# Designing a minibinder against mouse carbonyl reductase [NADPH] 2

The target, mouse carbonyl reductase [NADPH] 2: MKLNFSGLRALVTGAGKGIGRDTVKALHASGAKVVAVTRTNSDLVSLAKECPGIEPVCVDLGDWDATEKALGGIGPVDLLVNNAALVIMQPFLEVTKEAFDRSFSVNLRSVFQVSQMVARDMINRGVPGSIVNVSSMVAHVTFPNLITYSSTKGAMTMLTKAMAMELGPHKIRVNSVNPTVVLTDMGKKVSADPEFARKLKERHPLRKFAEVEDVVNSILFLLSDRSASTSGGGILVDAGYLAS

The starting binder: SYLEKVLIAALFQLQQIFDSDDDDNQIVTVVIDVPDEDLSSLSVSSSSSDDFDENDPNALLVSKKGGKLYITVKK

Folding the sequences together gives this model.
């Protein structure tokens, strides 16, 4: 299914690599004007070469004041993808103050901050909008040493619901995607040990990890008018992991 | 099994490492505490780090020692 986003402006966070980068490419190829936000300038330079006309913004979303300065004057946005996140792996009893604060600042507080700015503008213009929060299957199932990351993604489940409820009267839809492990550049490394790769894939009923394209397709569907009655929910892109 | 969860957790960490802006060609090891009883179900080499081929850009070494699982990759 090919979607058309001509005439719309999207903002994508975590746009430097992986899901975020490929979401920028897919939106750009579908006719959207795209604001690409990440903290790594070289990723923005390379992305702008691949996608002429995107609007790069280099900022660390963990920094509240820098984010407000960089995005406060960004102008109208119709589609928001909150994809910026980090993983800091620590056992519960060893979670440090610094790892906790950094994880929540990037994975959750920045989502509040960016979503507020974008939603206020949509409401002021009287236009419909769509917000997609890139979460994870870890919002719904536990893994060792991921407690801080899982907590931020679990909170995103409720944030998605609450935003959908409050913003719905303004015709703004809010949903999440919840992928399993997405092995972009890691795919080649994991394949170098076929038995290791097989063991990890076997746990998933579809016998695979999530592909970046599959996650991007779900994001674009949720951004599009083809999901007009979908708000407050989430799509599992987990190859059936949670069903088994 | 607990071991399957440990392995998947390691992949989430490795995904983050590969998505960071750290220099390419960095050798990265993820170390995870796993009880010996859970490790016994994993058929991996007890090889030392000397088996890791630093010149292979696709090198991956999975090893176990002393209640820990080690996953070494070249970024």
């Amino acid at each position: 299914m090919k979607l058309n986003f001509s005439g719309l402006r999207a903002l994508v966070t975590g746009a430097g690599k992986g899901i975020g980068r490929d979401t920028v490419k897919a939106l750009h190829a579908s006719g959207a004007k795209v604001v690409a936000v990440t903290r790594t300038n070289s990723d923005l330079v390379s992305l702008a070469k691949e996608c002429p006309g995107i609007e790069p913004v280099c900022v660390d979303l963990g920094d509240w004041d820098a984010t407000e300065k960089a995005l406060g004057g960004i102008g109208p946005v119709d589609l928001l993808v909150n994809n910026a996140a980090l993983v800091i792996m620590q056992p519960f009893l060893e979670v440090t103050k610094e790892a906790f604060d950094r994880s929540f600042s990037v994975n959750l507080r920045s989502v509040f901050q960016v979503s507020q700015m974008v939603a206020r503008d949509m409401i002021n213009r009287g236009v419909p909008g769509s917000i997609v929060n890139v979460s994870s299957m870890v919002a719904h199932v536990t893994f060792p040493n991921l407690i801080t990351y899982s907590s931020t993604k679990g909170a995103m489940t409720m944030l998605t619901k609450a935003m959908a409820m409050e913003l719905g009267p303004h015709k703004i839809r809010v949903n999440s995607v919840n992928p399993t492990v997405v092995l972009t550049d890691m795919g080649k490394k994991v394949s170098a040990d076929p038995e290791f790769a097989r063991k990890l894939k076997e746990r998933h009923p579809l016998r695979k990890f999530a592909e970046v394209e599959d996650v991007v397709n779900s994001i674009l569907f949720l951004l599009s008018d083809r999901s007009a009655s979908t708000s407050g929910g989430g799509i599992l892109v987990d190859a059936g992991y949670l069903a088994s | 099994s607990y071991l399957e969860k440990v392995l998947i957790a390691a992949l989430f960490q490795l995904q983050q490492i590969f998505d960071s802006d750290d220099d390419d060609n960095q050798i990265v090891t993820v170390v995870i505490d796993v009880p010996d009883e859970d490790l016994s179900s994993l058929s991996v080499s007890s090889s030392s780090s000397d088996d890791f081929d630093e010149n292979d850009p696709n090198a991956l070494l999975v090893s176990k020692k002393g209640g820990k699982l080690y996953i070494t990759v070249k970024k």

The site combines hydrophobic target residues, including Phe143, Val181, Met186, Phe196 and Leu200, with charged ones such as Lys189. The binder's first helix lies across it, supported by strands and loops. All structures and binding outcomes here are computer predictions, not measurements.

Each round mutates the parent sequence, the best design so far, and only improvements are carried forward. Residues numbered above 75 are the target's; the rest are the binder's unless marked otherwise.

## The first helix and nearby loops

Round 1 puts leucine in place of both Lys5 and Phe18, and predicted affinity matches the parent sequence. Leu5 loses lysine's hydrogen bond to the Thr142 backbone but still rests against Phe143 and Pro144. Leu18 keeps phenylalanine's contacts with Met186 and Lys189.

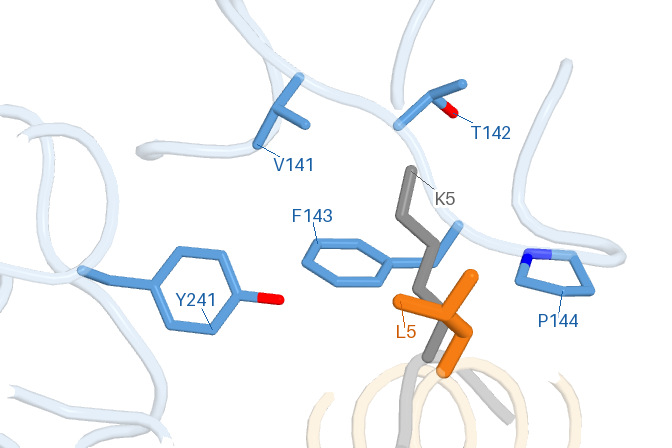
Leucine (orange) in place of Lys5 (gray), with target residues including Thr142, Phe143 and Pro144 (blue). Each close-up shows one of several predicted models, with close polar atoms joined by dashes; the text follows the consensus of the predictions, so the two can differ.

Against the parent sequence, round 2's serine in place of Lys5 and isoleucine in place of Asp21 are predicted to be worse. Serine only grazes Phe143 and Pro144, and Ile21 loses aspartate's contact with the target's Thr40. Either loss could be responsible.

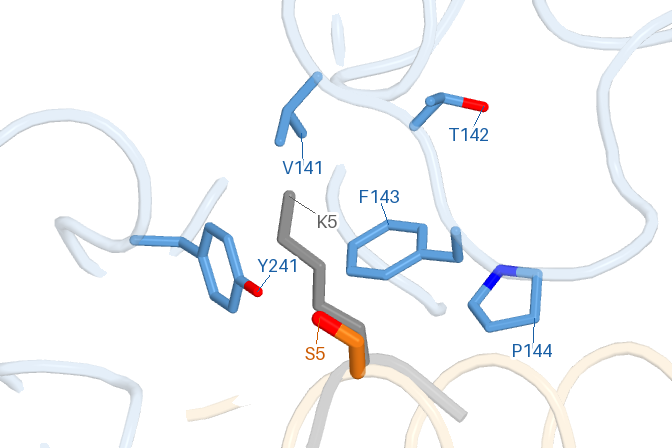
Serine in place of Lys5, with target Thr142, Phe143 and Pro144.

With phenylalanine in place of Lys5 and aspartate in place of Asn58, predicted binding holds steady in round 3. The ring covers Phe143 and Pro144, while Asp58 gains a salt bridge to Lys188. Again the Thr142 hydrogen bond appears dispensable.

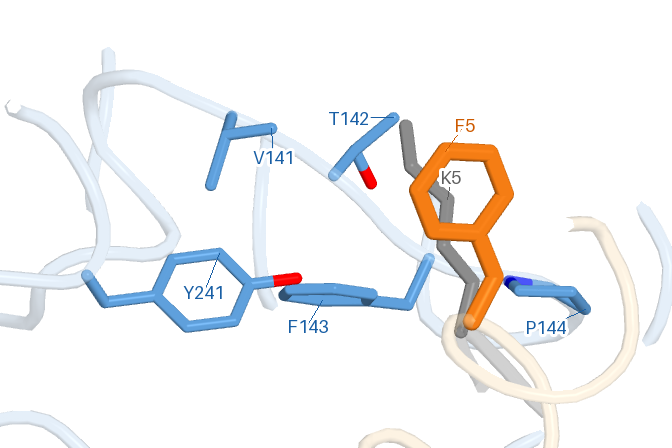
Phenylalanine in place of Lys5, with target Thr142, Phe143 and Pro144.

Round 4 puts alanine in place of Gln15, and computed affinity is about unchanged. A hydrogen bond to the Val182 backbone disappears, suggesting that it contributes little.

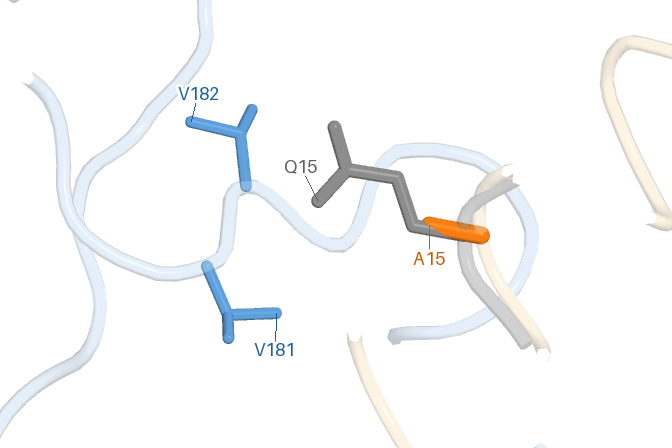
Alanine in place of Gln15, with target Val181 and Val182.

In round 5, asparagine in place of Tyr2 and arginine in place of Lys5 are modelled as equivalent to the parent sequence. Asn2 lets go of Pro144, while arginine keeps the backbone hydrogen bond to Thr142 and adds another to that residue. Loss and gain may cancel.

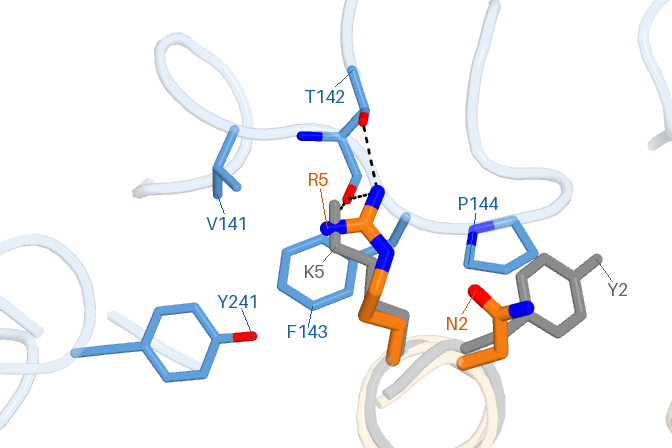
Arginine in place of Lys5 and asparagine in place of Tyr2, with target Thr142, Phe143 and Pro144.

With aspartate in place of Glu4, predicted binding improves slightly in round 6. Glutamate hardly reaches Arg203, whereas the shorter acid forms a salt bridge with Lys199, which Leu7 now also touches. The same charge seems better positioned, and Asp4 is kept.

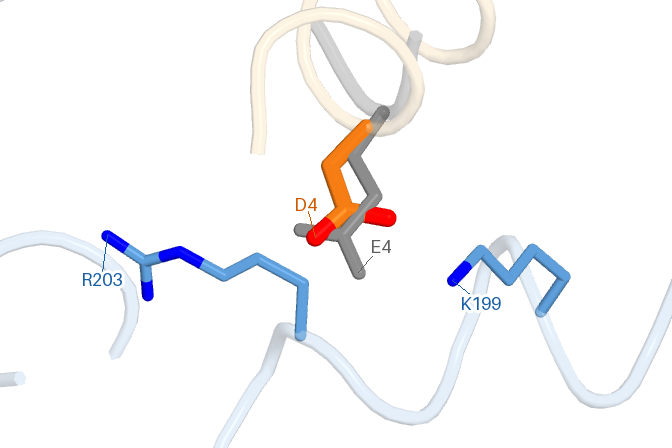
Aspartate in place of Glu4, with target Lys199 and Arg203.

## The hydrophobic face and its rim

Round 7 puts methionine in place of Ile8 and valine in place of Ile71, and predicted affinity increases. Ile8 touches Phe143; methionine also reaches Val181, Leu200 and Tyr241. Val71, on the third strand, loses isoleucine's contact with Phe196. The longer, flexible methionine plausibly fills the hydrophobic site better, though neither mutation is tested alone. Both are kept.

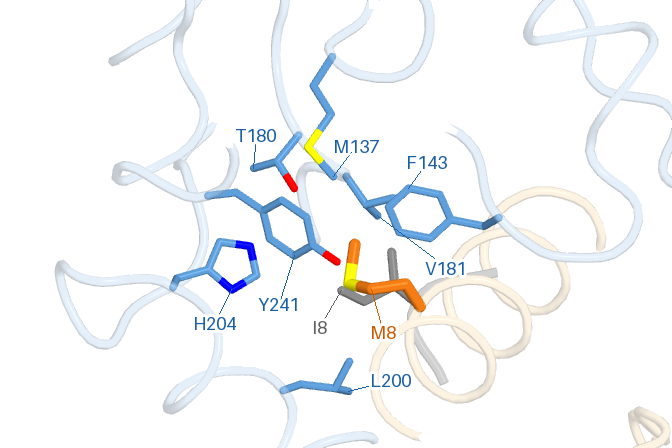
Methionine in place of Ile8, with target Phe143, Val181, Leu200 and Tyr241.

Against this new parent sequence, round 8's alanine in place of Phe12 and tryptophan in place of Asn58 are predicted to be worse. Phe12 spans Met89, Val138, Phe143, Leu146 and Val181, a surface that alanine scarcely meets. Position 58 still touches Lys188, so the vacated pocket is the likelier cause.

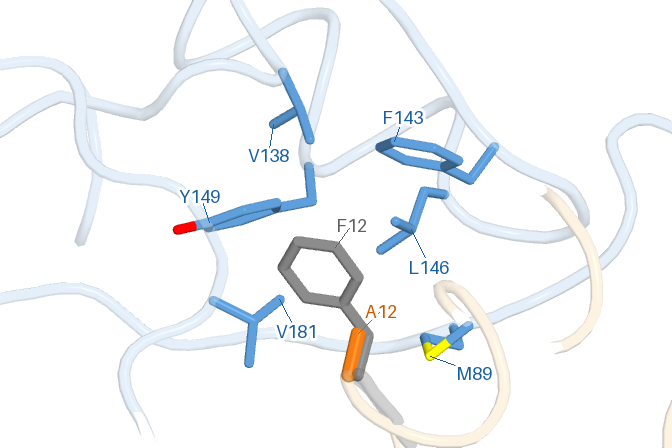
Alanine in place of Phe12, with target Met89, Val138, Phe143, Leu146 and Val181.

With asparagine in place of Ser43 and aspartate in place of Asn58, modelled binding holds steady in round 9. Both sit in loops. Asn43 meets Glu195 more fully than serine does, and position 58 stays against Lys188, this time without a salt bridge.

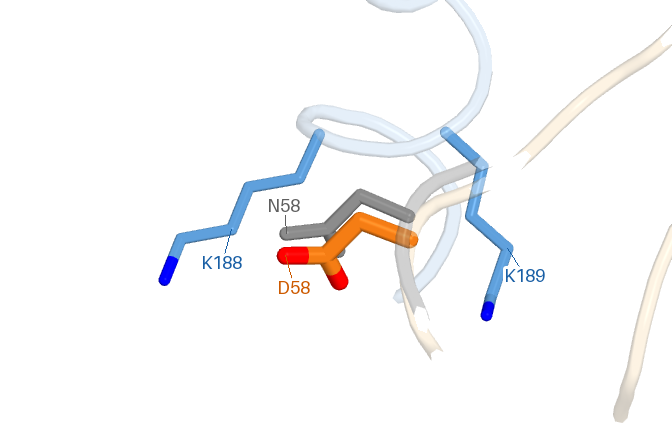
Aspartate in place of Asn58, with target Lys188 and Lys189.

Round 10 puts leucine in place of Phe18 and tyrosine in place of Ile32, and predicted affinity rises. Local contacts do not explain it: position 18 still meets Met186 and Lys189, and position 32, on the first strand, still only brushes Asn145. Elsewhere, Ala10 gains Phe196, Leu11 gains Met186, and Asp4 recovers the Lys199 salt bridge lost in round 7. Both mutations are kept.

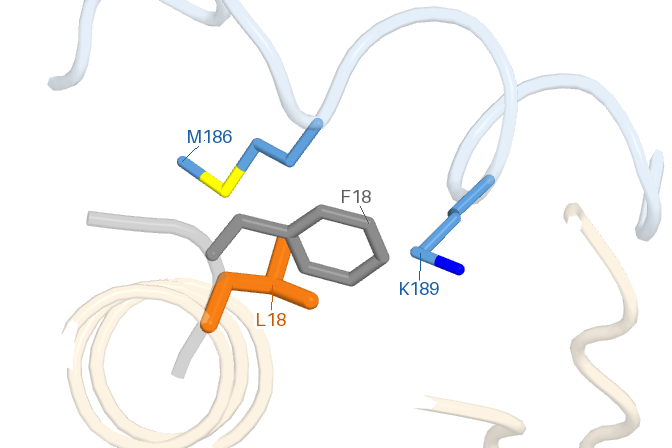
Leucine in place of Phe18, with target Met186 and Lys189.

In round 11, tryptophan in place of Tyr2 and isoleucine in place of Gln16 are computed to be worse than the parent sequence. Either ring at position 2 rests on Pro144. Ile16 touches Val87 and Met89 but gives up Ile88 and glutamine's hydrogen bond to the Met89 backbone, a plausible source of the decline.

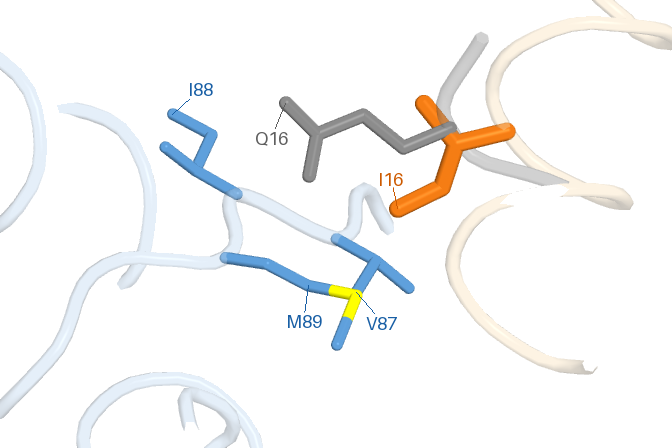
Isoleucine in place of Gln16, with target Val87, Ile88 and Met89.

## The target surface from Met186 to Arg203

With methionine in place of Leu60, predicted binding weakens in round 12. This second-strand position contacts Lys189 and Phe196 both before and after, so its partners do not explain the drop. Branched leucine may simply fit more snugly.

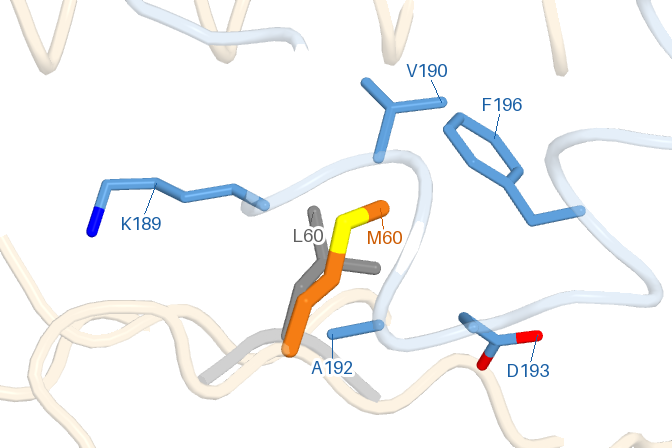
Methionine in place of Leu60, with target Lys189, Asp193 and Phe196.

Round 13 puts tryptophan in place of Asp4 and isoleucine in place of Lys5, and predicted affinity falls sharply. Trp4 lies against Phe143, Arg203 and Tyr241 but forfeits the Lys199 salt bridge. Ile5 trades Thr142 and Phe143 for Pro144. Tyr2 and Leu14 also lose contacts, suggesting that the pair shifts the helix.

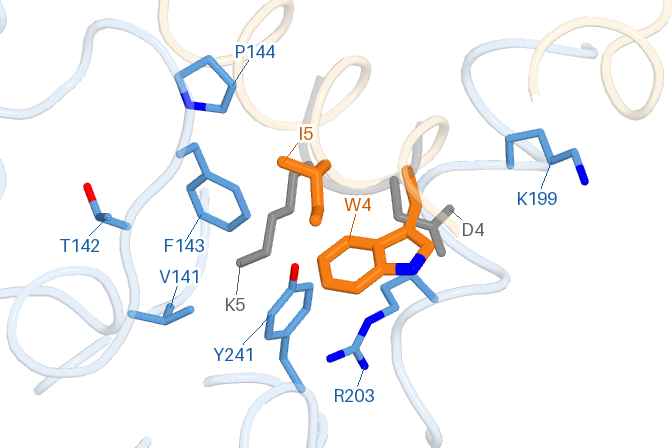
Tryptophan in place of Asp4 and isoleucine in place of Lys5, with target Phe143, Pro144, Lys199 and Arg203.

Against the parent sequence, round 14's tryptophan in place of Pro57 and histidine in place of Leu61 are modelled as worse. Position 57 loses its backbone hydrogen bond to Lys189, while position 61 remains marginal to Asp193. Proline's rigidity may help hold the loop in position.

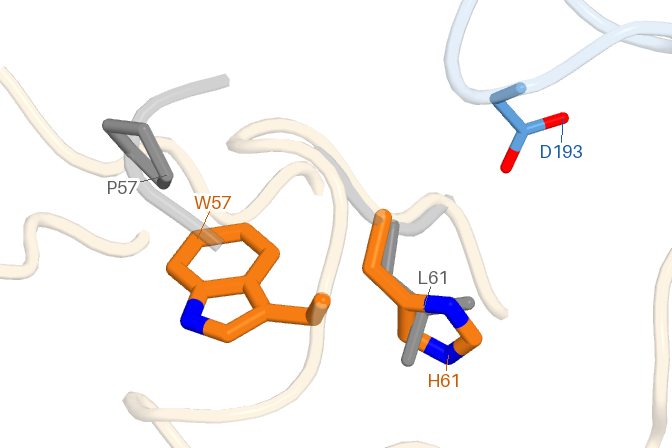
Tryptophan in place of Pro57 and histidine in place of Leu61, with target Asp193 and the old binder overlaid on the new pose.

With glutamine in place of Tyr2 and tryptophan in place of Leu14, predicted binding weakens greatly in round 15. Gln2 loses Pro144, and Trp14 keeps Met186 but exchanges Lys189 for Phe196. The Asp4 salt bridge and Lys5 hydrogen bond also vanish. Since round 5 tolerates losing Tyr2, crowding by tryptophan is the stronger suspect.

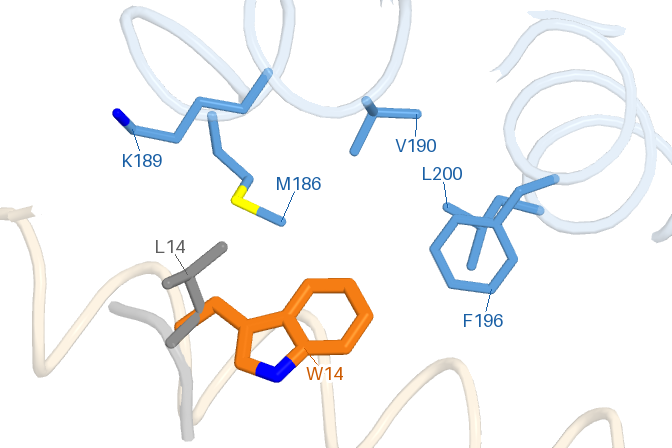
Tryptophan in place of Leu14, with target Met186, Lys189 and Phe196.

Round 16 puts aspartate in place of Asn58 and methionine in place of Leu60, and computed affinity decreases. Asp58 keeps Lys188 but loses Lys189, while Met60 retains leucine's partners. The result echoes methionine alone in round 12.

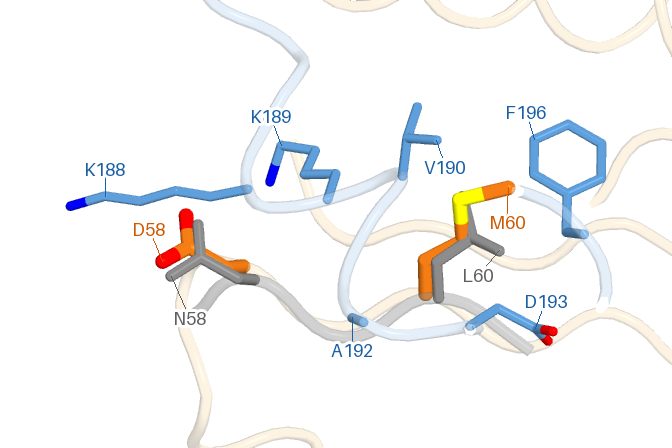
Methionine in place of Leu60 and aspartate in place of Asn58, with target Lys188, Lys189 and Phe196.

In round 17, aspartate in place of Asn58 alone is predicted to be equivalent to the parent sequence. It again keeps Lys188 and loses Lys189, which points to methionine as the liability in round 16.

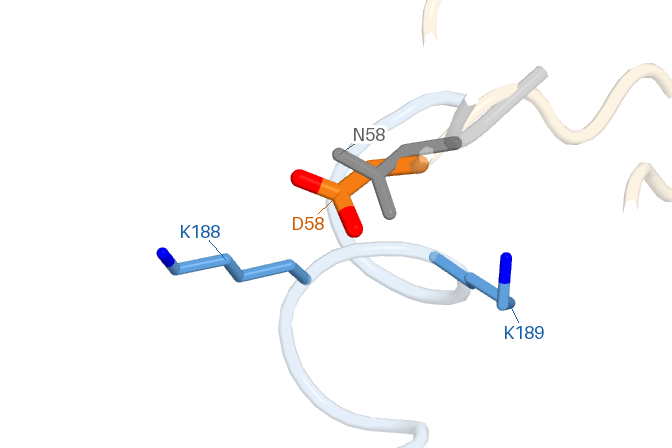
Aspartate in place of Asn58, with target Lys188 and Lys189.

With glutamate in place of Asp36 and asparagine in place of Ser43, predicted binding improves slightly in round 18. Neither acid at position 36, in the second helix, makes lasting target contact. Asn43 adds a backbone hydrogen bond to serine's contact with Glu195, and Leu42 and Val44 settle against that residue too. The loop may sit better, although Asn43 brings no gain in round 9's pairing. Both mutations are kept.

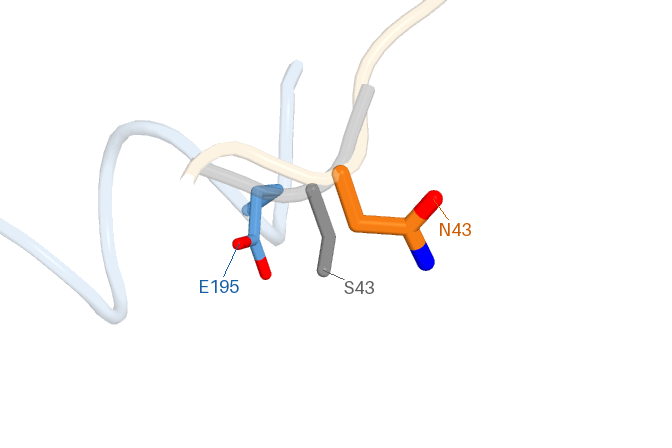
Asparagine in place of Ser43, with target Glu195.

## The whole interface

The best design comes from round 18: SYLDKVLMAALFQLQQILDSDDDDNQIVTVVYDVPEEDLSSLNVSSSSSDDFDENDPNALLVSKKGGKLYVTVKK

It carries Asp4, Met8, Leu18, Tyr32, Glu36, Asn43 and Val71. It is predicted to bind far better than the start, with moderate confidence in the modelled interface.

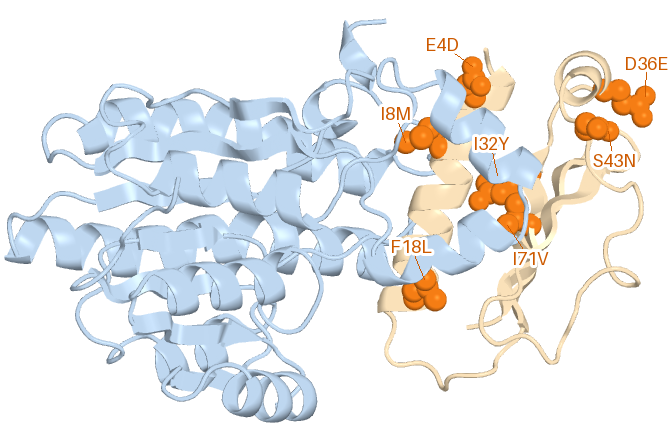
The final complex, with the target pale blue, the binder pale orange and side chains that differ from the start as orange spheres.

The predictions favor a hydrophobic helix face: flexible methionine at 8 reaching Phe143, Leu200 and Tyr241, an aromatic ring at 12, and leucines at 7, 11, 14 and 18. Around it, they favor a short acid at 4 near Lys199 and Arg203, a side chain at 5 long enough to cover Phe143, and glutamine at 16 to bond with the Met89 backbone. Beyond the helix, they favor Pro57 and Leu60 against Lys189, and the loop around position 43 against Glu195.

They disfavor methionine at 60. On the less direct evidence of paired mutations, they also argue against tryptophan at 4, 14 or 57, serine or isoleucine at 5, alanine at 12 and isoleucine at 16.